Biochemist: The target is an SRPBCC family protein from bacteria: MAKLTVSRTLDAQTDALWKLVRDFGDVRWIPGAEHAKLEGSGPGMVRILGGPDGSVRECLESIDEANQSIVYTITEGLPFPVTGYRATMRVSDAGGKGHLDWSCTFEPAGVPEEEAAKGIETMYGIMLGWIEDCLKG

The starting nanobody, numbered sequentially, is: QVQLVESGGGLVQAGGTLKLSCAASGSIGTILIMAWYRQAPGKQRELVASIDLDGDTDYADSVKGRFTISKDNAENTLYLRMNSLKPEDTAVYYCKAVIMRYLLIREYWGQGTQVTVSS

This is the structural model for those sequences.
């Protein structure tokens, strides 16, 4: 079982970052998610992102209010060469700004572990930029 | 929906200069790569030049020193400045973008713009 974390302090208020992260149905930060479909609310809810040419199905597993973290999985449409993908987003305060630790566990599938990890790390880095852009605007 | 629109093509004398533009619009996530391809009648579509997220460029040997690719990230616009044009450069020029929207990476193509170089 492989594991990685990408961390960044964002130019955003900590409470705004947590509010965005904990609200799994709030997909405003995700480019191309204007047609997202939601099933349920709170833990166990699903968000379906994408369109006719492919979609990603994500399930919110848990919300930890005390530690400001969520856990989610991708149940369909996982675009990484891995299985067993399970991610955690944890929000904390760093010098008056929101800090996000984005981690996951996975099993590499058909590629070396280092190659799979680099792909996920690159995508997390890009998505952290989207989150920051959303909160600044 | 992502759209790519090329402009700047036309008829030019050999030795002339053209500047092509490609504007990306719509629900754009992150553009990973932008490129110019061309296709002459009866030929396969070929890479002319590319520019990646870091600004690193690559050129086909046939255009090195004559063509320059660049981008304006604020405007999501790709350019190709073509100097010292030759009749062999006559082709339809296509803009391509490789874009990440959420976890989905897709290729998008423009409609093409005709460049004709007369001798």
């Amino acid at each position: 079982m492989a594991k990685l974390t990408v961390s960044r302090t964002l130019d955003a208020q900590t409470d705004a970052l947590w509010k965005l992260v904990r609200d799994f149905g709030d997909v405003r930060w995700i480019p191309g998610a204007e047609h997202a479909k939601l099933e349920g609310s709170g833990p166990g809810m699903v968000r379906i992102l994408g369109g006719p040419d492919g979609s990603v199905r994500e399930c919110l597993e848990s919300i930890d209010e005390a530690n400001q973290s969520i856990v989610y999985t991708i149940t369909e449409g996982l675009p990484f060469p891995v299985t067993g993908y399970r991610a955690t987003m944890r929000v904390s305060d760093a010098g008056g700004k929101g800090h996000l630790d984005w981690s996951c566990t996975f099993e590499p599938a058909g590629v070396p572990e280092e190659e799979a990890a680099k792909g996920i790390e690159t995508m997390y880095g890009i998505m952290l930029g989207w989150i920051e852009d959303c909160l600044k605007g | 929906q992502v759209q790519l629109v090329e402009s700047g093509g036309g008829l030019v004398q050999a030795g002339g200069t053209l500047k092509l533009s490609c504007a990306a619009s719509g629900s754009i996530g992150t553009i990973l790569i932008m490129a110019w391809y061309r296709q002459a009648p009866g030929k396969q579509r070929e890479l002319v030049a590319s520019i990646d997220l870091d600004g690193d460029t690559d050129y086909a040997d046939s255009v090195k020193g004559r063509f320059t690719i660049s981008k304006d990230n604020a405007e999501n616009t790709l350019y190709l400045r073509m100097n010292s044009l030759k009749p062999e450069d006559t082709a339809v020029y296509y803009c391509k973008a490789v874009i990440m929207r959420y976890l989905l990476i897709r290729e998008y193509w423009g409609q093409g713009t005709q460049v004709t170089v007369s001798s």

Structural biologist: Every structure and binding outcome here is computed, and none comes from an assay.

Biochemist: What do the binder mutations L53R and Y102A do to the predicted strength of the complex?

Structural biologist: They strengthen it, giving our working design. In CDR2, R53 gains packing against target I126. In CDR3, Y102 reached target I30, L49, V56 and E58; the smaller alanine touches G32 and L49 and hydrogen-bonds backbone to backbone with P31. Either mutation could be responsible.

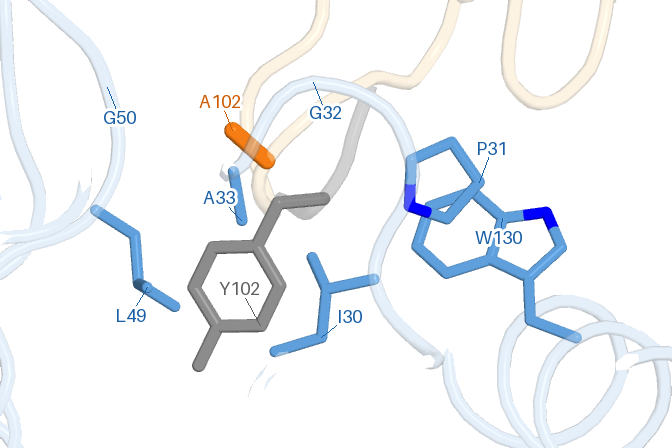
Y102A near target P31, G32 and L49, with the old side chain gray, the new orange and the target blue. Only one of the repeated predictions is pictured each time, with dashes for its possible hydrogen bonds; the text counts only contacts that most of the models share.

Biochemist: True or false: G29A with L104V is predicted to favor binding over the working design.

Structural biologist: False; it disfavors binding. A29 in CDR1 adds packing on target P31, but the shorter V104 trades target V56 for G54. Binder M100 also loses target helix residues I126 and M127, which may be the cost.

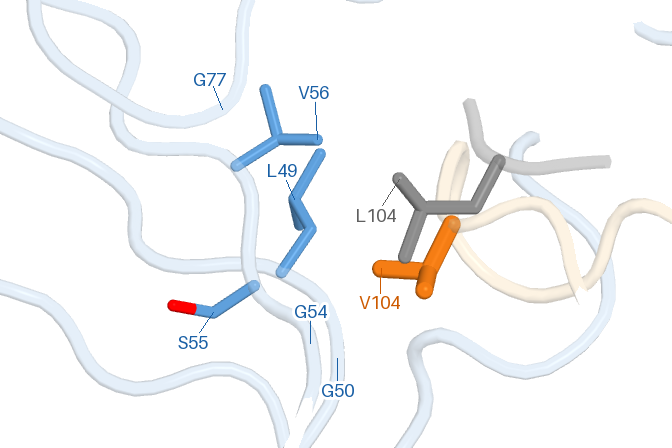
L104V beside target G54, S55 and V56.

Biochemist: What's the modelled effect of G29V with T30W?

Structural biologist: Negative. V29 packs on target P31 and G32, but W30 lacks threonine's hydrogen bond to target W130. Binder M100 again loses part of the helix, so the extra bulk may displace useful contacts.

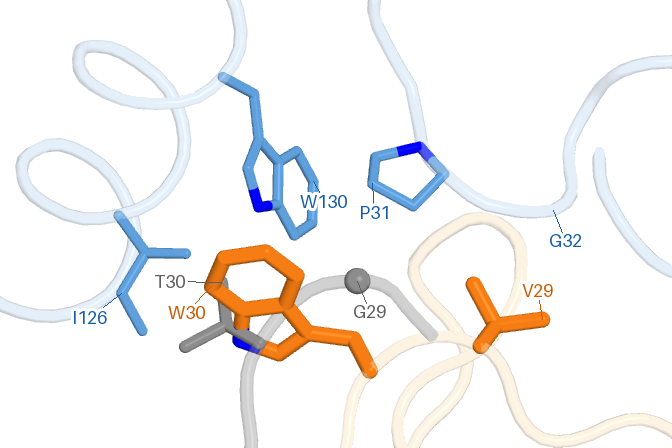
G29V and T30W near target P31, G32, I126 and W130.

Biochemist: Does the M100G, R106S candidate retain less predicted affinity?

Structural biologist: Yes, less. Methionine covered target M123, I126, M127 and W130, whereas glycine only grazes W130, presumably leaving that hydrophobic patch poorly covered. Serine also gives up arginine's hydrogen bonds to the target's D53 and G54 backbone.

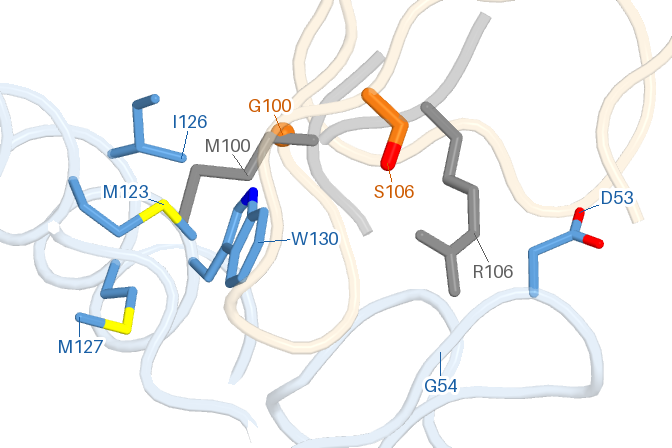
M100G and R106S with target D53, G54, M123 and W130.

Biochemist: What do T30W and R106K do to the modelled complex?

Structural biologist: They weaken it greatly, and no reliable pose emerges. Both replace side chains that hydrogen-bonded to the target, but I can't apportion the damage.

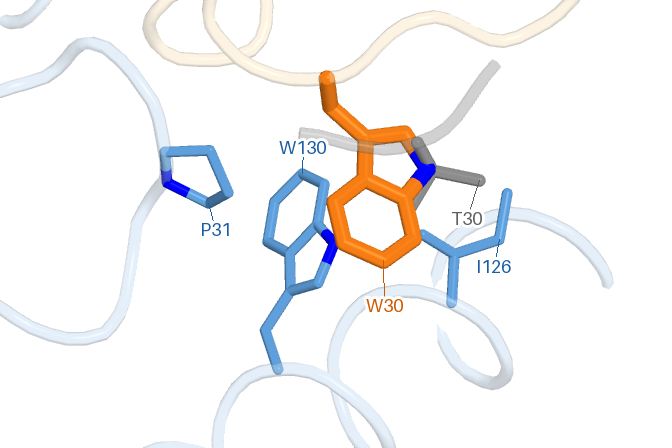
T30W near target P31, I126 and W130.

Biochemist: True or false: T30R with L104Q should favor binding.

Structural biologist: False; predicted binding falls sharply, with no trustworthy placement. Threonine fitted against target I126 and W130, and leucine against S55 and V56. Long polar replacements may suit those surfaces poorly.

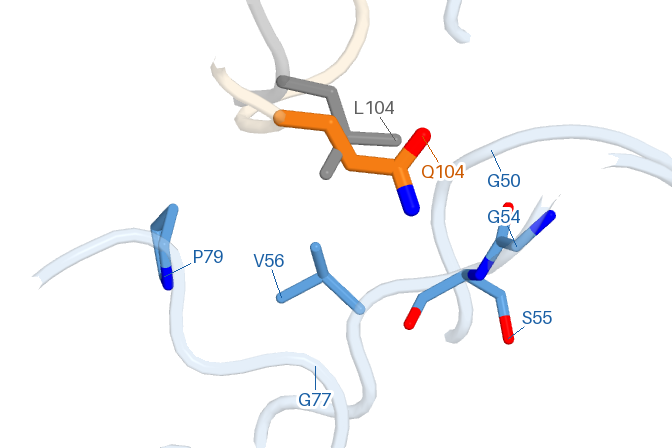
L104Q near target G54, S55 and V56.

Biochemist: What's the predicted effect of L103V with L104F?

Structural biologist: Negative. Shortening binder residue 103 swaps target L49 and M127 for V56 and P79. F104 adds target G54, apparently without compensating, and binder A102 loses L49 too.

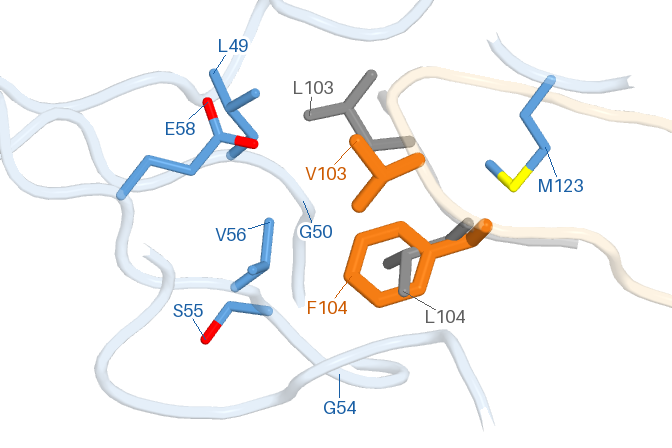
L103V and L104F near target L49, G54, S55 and V56.

Biochemist: Does L103R alone retain less computed affinity?

Structural biologist: Yes. Arginine keeps leucine's contacts with target L49 and M127, adds V56 and forms a salt bridge with E58. However, it also approaches target R47, and repulsion or the cost of burying a charge may outweigh those gains.

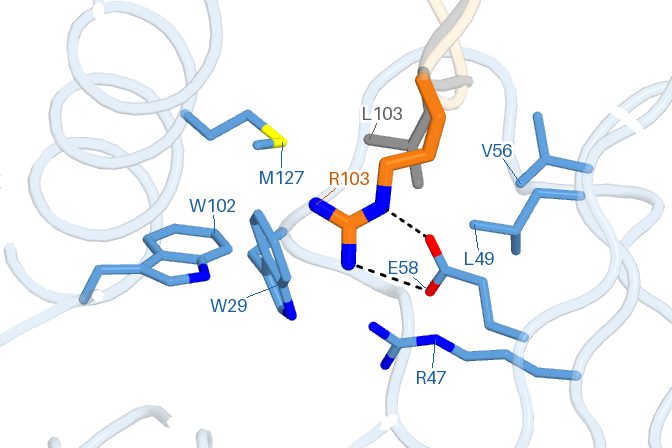
L103R among target R47, L49, E58 and M127.

Biochemist: What do R101S and A102V do to predicted binding strength?

Structural biologist: They weaken it. Valine keeps the backbone bond to target P31 and adds I30 and A33, but serine forfeits the salt bridge with target E34. Binder L103 also loses target L49, so there are several possible causes.

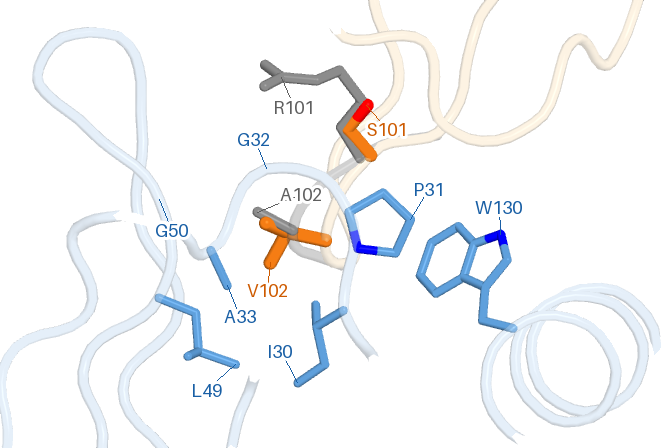
R101S and A102V near target I30, P31, G32 and L49.

Biochemist: True or false: S27V with T30V is expected to favor binding.

Structural biologist: False; it strongly disfavors it. V27 loses serine's hydrogen bond to the target's G32 backbone. V30 resembles threonine in shape and still packs on target I126 and W130, but cannot hydrogen-bond to W130. The missing hydroxyls plausibly matter.

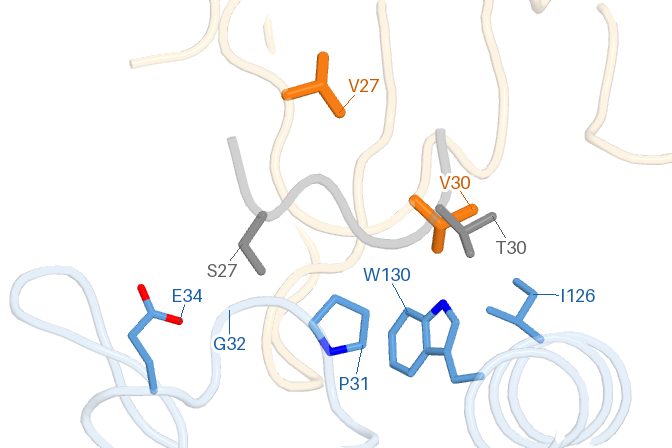
S27V and T30V near target G32, I126 and W130.

Biochemist: And the computed effect of M100L with R101P?

Structural biologist: Strongly negative, with no dependable pose. Methionine covered the target helix and arginine paired with target E34. Proline removes that charge and restricts the backbone, possibly distorting CDR3.

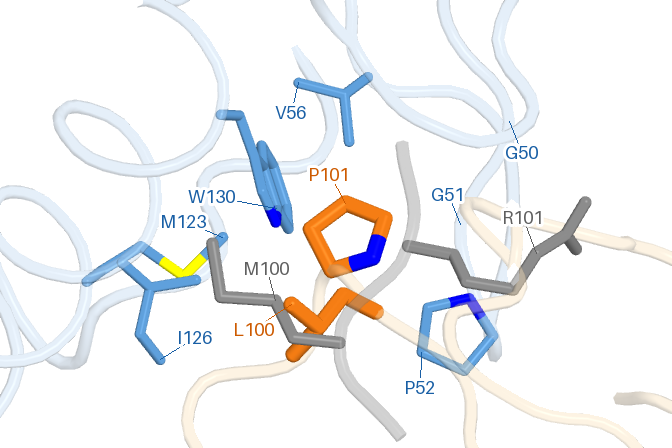
M100L and R101P near target M123, I126 and W130.

Biochemist: Does M100F retain less predicted affinity?

Structural biologist: No, it holds more, and becomes the working design. Phenylalanine touches the same target residues as methionine: M123, I126, M127 and W130. Its broad, rigid ring probably fits this hydrophobic patch better.

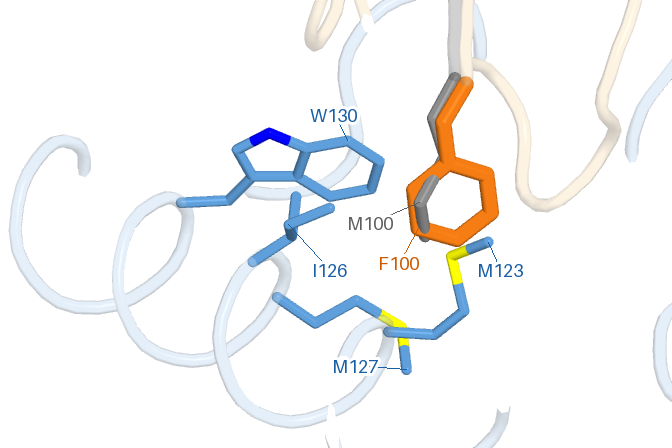
M100F against target M123, I126, M127 and W130.

Biochemist: What do I28W and G29I do to the modelled complex?

Structural biologist: They weaken it greatly. W28 gains packing on target P31, but I29 makes no lasting contact, and binder S27 loses its bond to target G32. Replacing a flexible glycine may disturb CDR1, though that mutation isn't isolated.

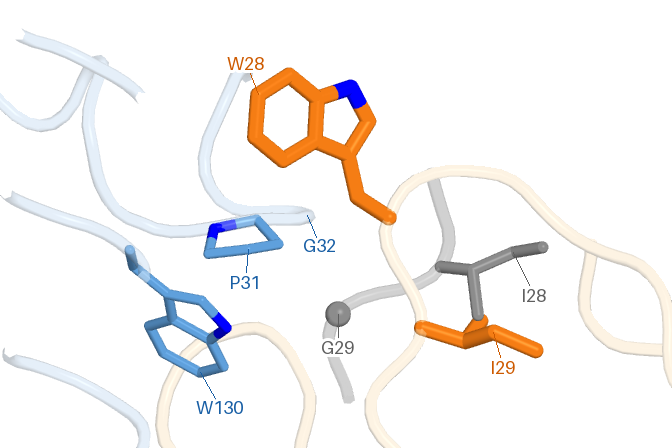
I28W and G29I near target P31, G32 and W130.

Biochemist: True or false: T30M with F100E should favor binding.

Structural biologist: False; the prediction is far poorer, and the pose unresolved. Methionine removes the hydroxyl that bonded to target W130, while glutamate brings a charge to the position facing the hydrophobic helix. Both are plausible costs.

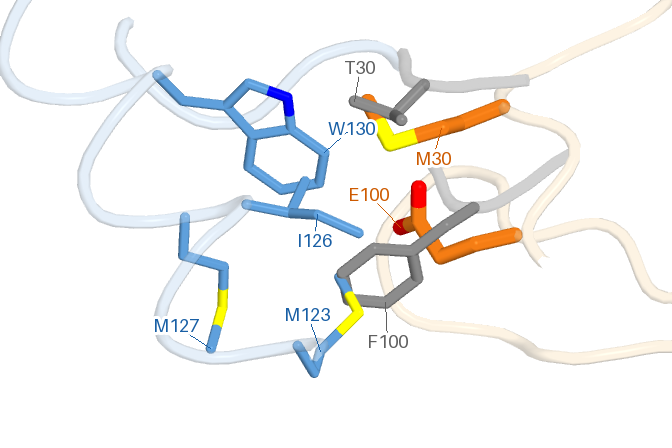
T30M and F100E near target M123, I126, M127 and W130.

Biochemist: What's the predicted effect of S27T with L104T?

Structural biologist: Positive, so both join the working design. T27 packs on target P31 instead of bonding to G32, and T104 moves from target S55 and V56 to G50. Binder A102 and R106 now hydrogen-bond to G50's backbone, with R106 releasing D53 and G54. The smaller residue at 104 may allow this rearrangement, though T27 could contribute.

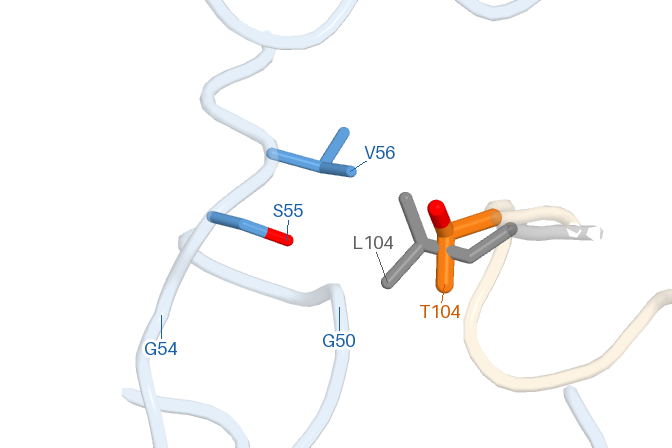
L104T near target G50, S55 and V56.

Biochemist: Does the R101Y, L103I candidate retain less modelled affinity?

Structural biologist: Yes, much less. Y101 packs on target P31 and G32, which arginine by now only brushed, and I103 adds M127 and W130 to leucine's I30 and L49. But binder T30 and A102 lose their hydrogen bonds to target W130 and G50, perhaps a greater loss.

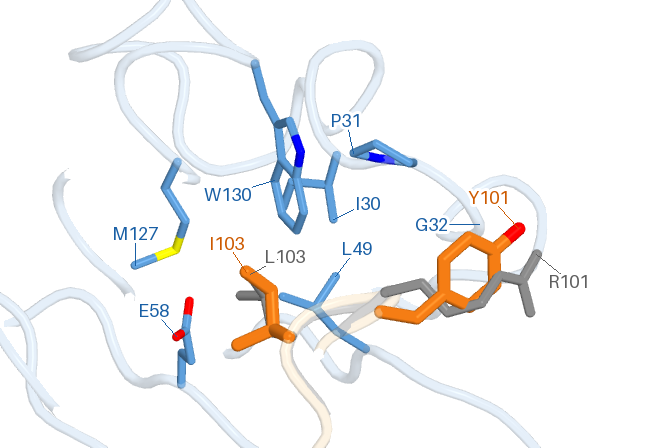
R101Y and L103I near target P31, L49, M127 and W130.

Biochemist: What does A102Y, restoring the original tyrosine, do to predicted binding strength?

Structural biologist: It weakens it greatly. Tyrosine reaches target I30, L49, M127 and W130 and hydrogen-bonds to E58, but the pose shifts. The backbone bonds to target P31 and G50 disappear, and binder L103 leaves I30 and L49. This arrangement seems to need a small residue here.

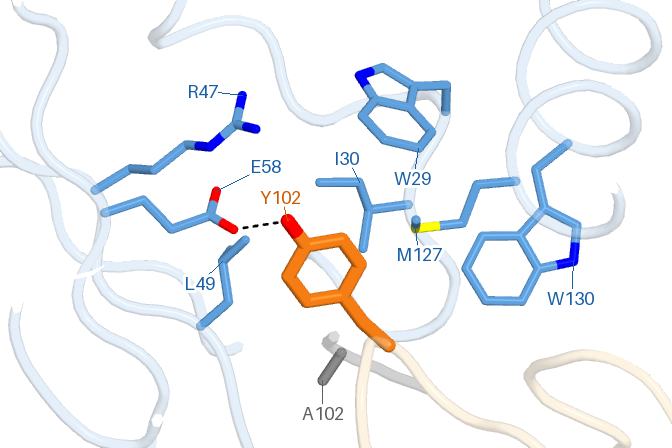
A102Y among target I30, L49, E58 and W130.

Biochemist: True or false: F100L is predicted to favor binding.

Structural biologist: False; it disfavors binding. Leucine keeps target M123, I126 and W130 but misses M127, suggesting that it covers too little of the patch.

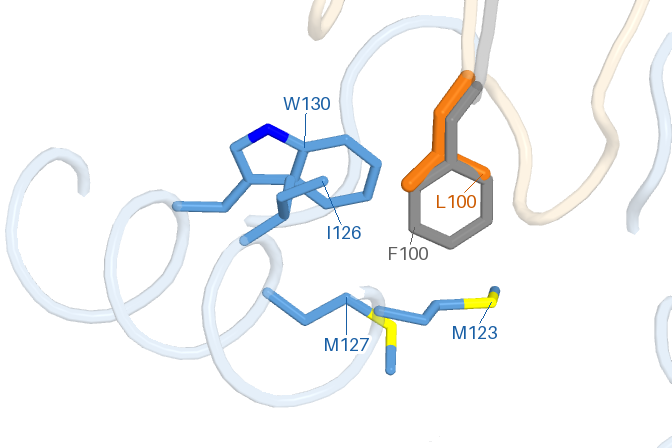
F100L against target M123, I126, M127 and W130.

Biochemist: Which design comes out best overall?

Structural biologist: The one carrying S27T, L53R, M100F, Y102A and L104T, predicted to bind far better than the start, with a confidently modelled interface: QVQLVESGGGLVQAGGTLKLSCAASGTIGTILIMAWYRQAPGKQRELVASIDRDGDTDYADSVKGRFTISKDNAENTLYLRMNSLKPEDTAVYYCKAVIFRALTIREYWGQGTQVTVSS

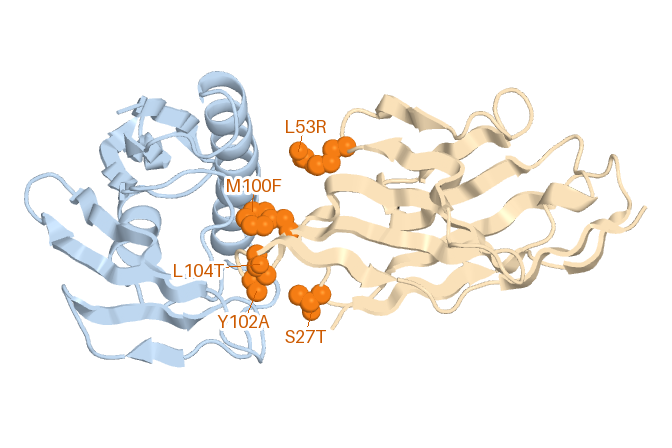
The final complex, with the target pale blue, the binder pale orange and side chains that differ from the start as orange spheres.

Biochemist: So what does this target want from a binder?

Structural biologist: The predictions favor a broad hydrophobic side chain at binder position 100, covering target M123, I126, M127 and W130; phenylalanine beats methionine and leucine. Alongside it, binder T30 hydrogen-bonds to W130 and joins R53 in packing on I126.

Against the target's loops, they favor small residues and backbone hydrogen bonds: binder A102 bonds to P31 and G50, T104 packs on G50, R106 bonds to G50 and S55, and T27 rests on P31. Binder L103 supplies uncharged packing on target I30 and L49.

They disfavor tyrosine at binder position 102 and arginine at 103. Candidates that replace T30 or R101, or enlarge G29, also fare worse, though always with a second mutation. Extra contacts often fail to help when existing packing or hydrogen bonds are lost.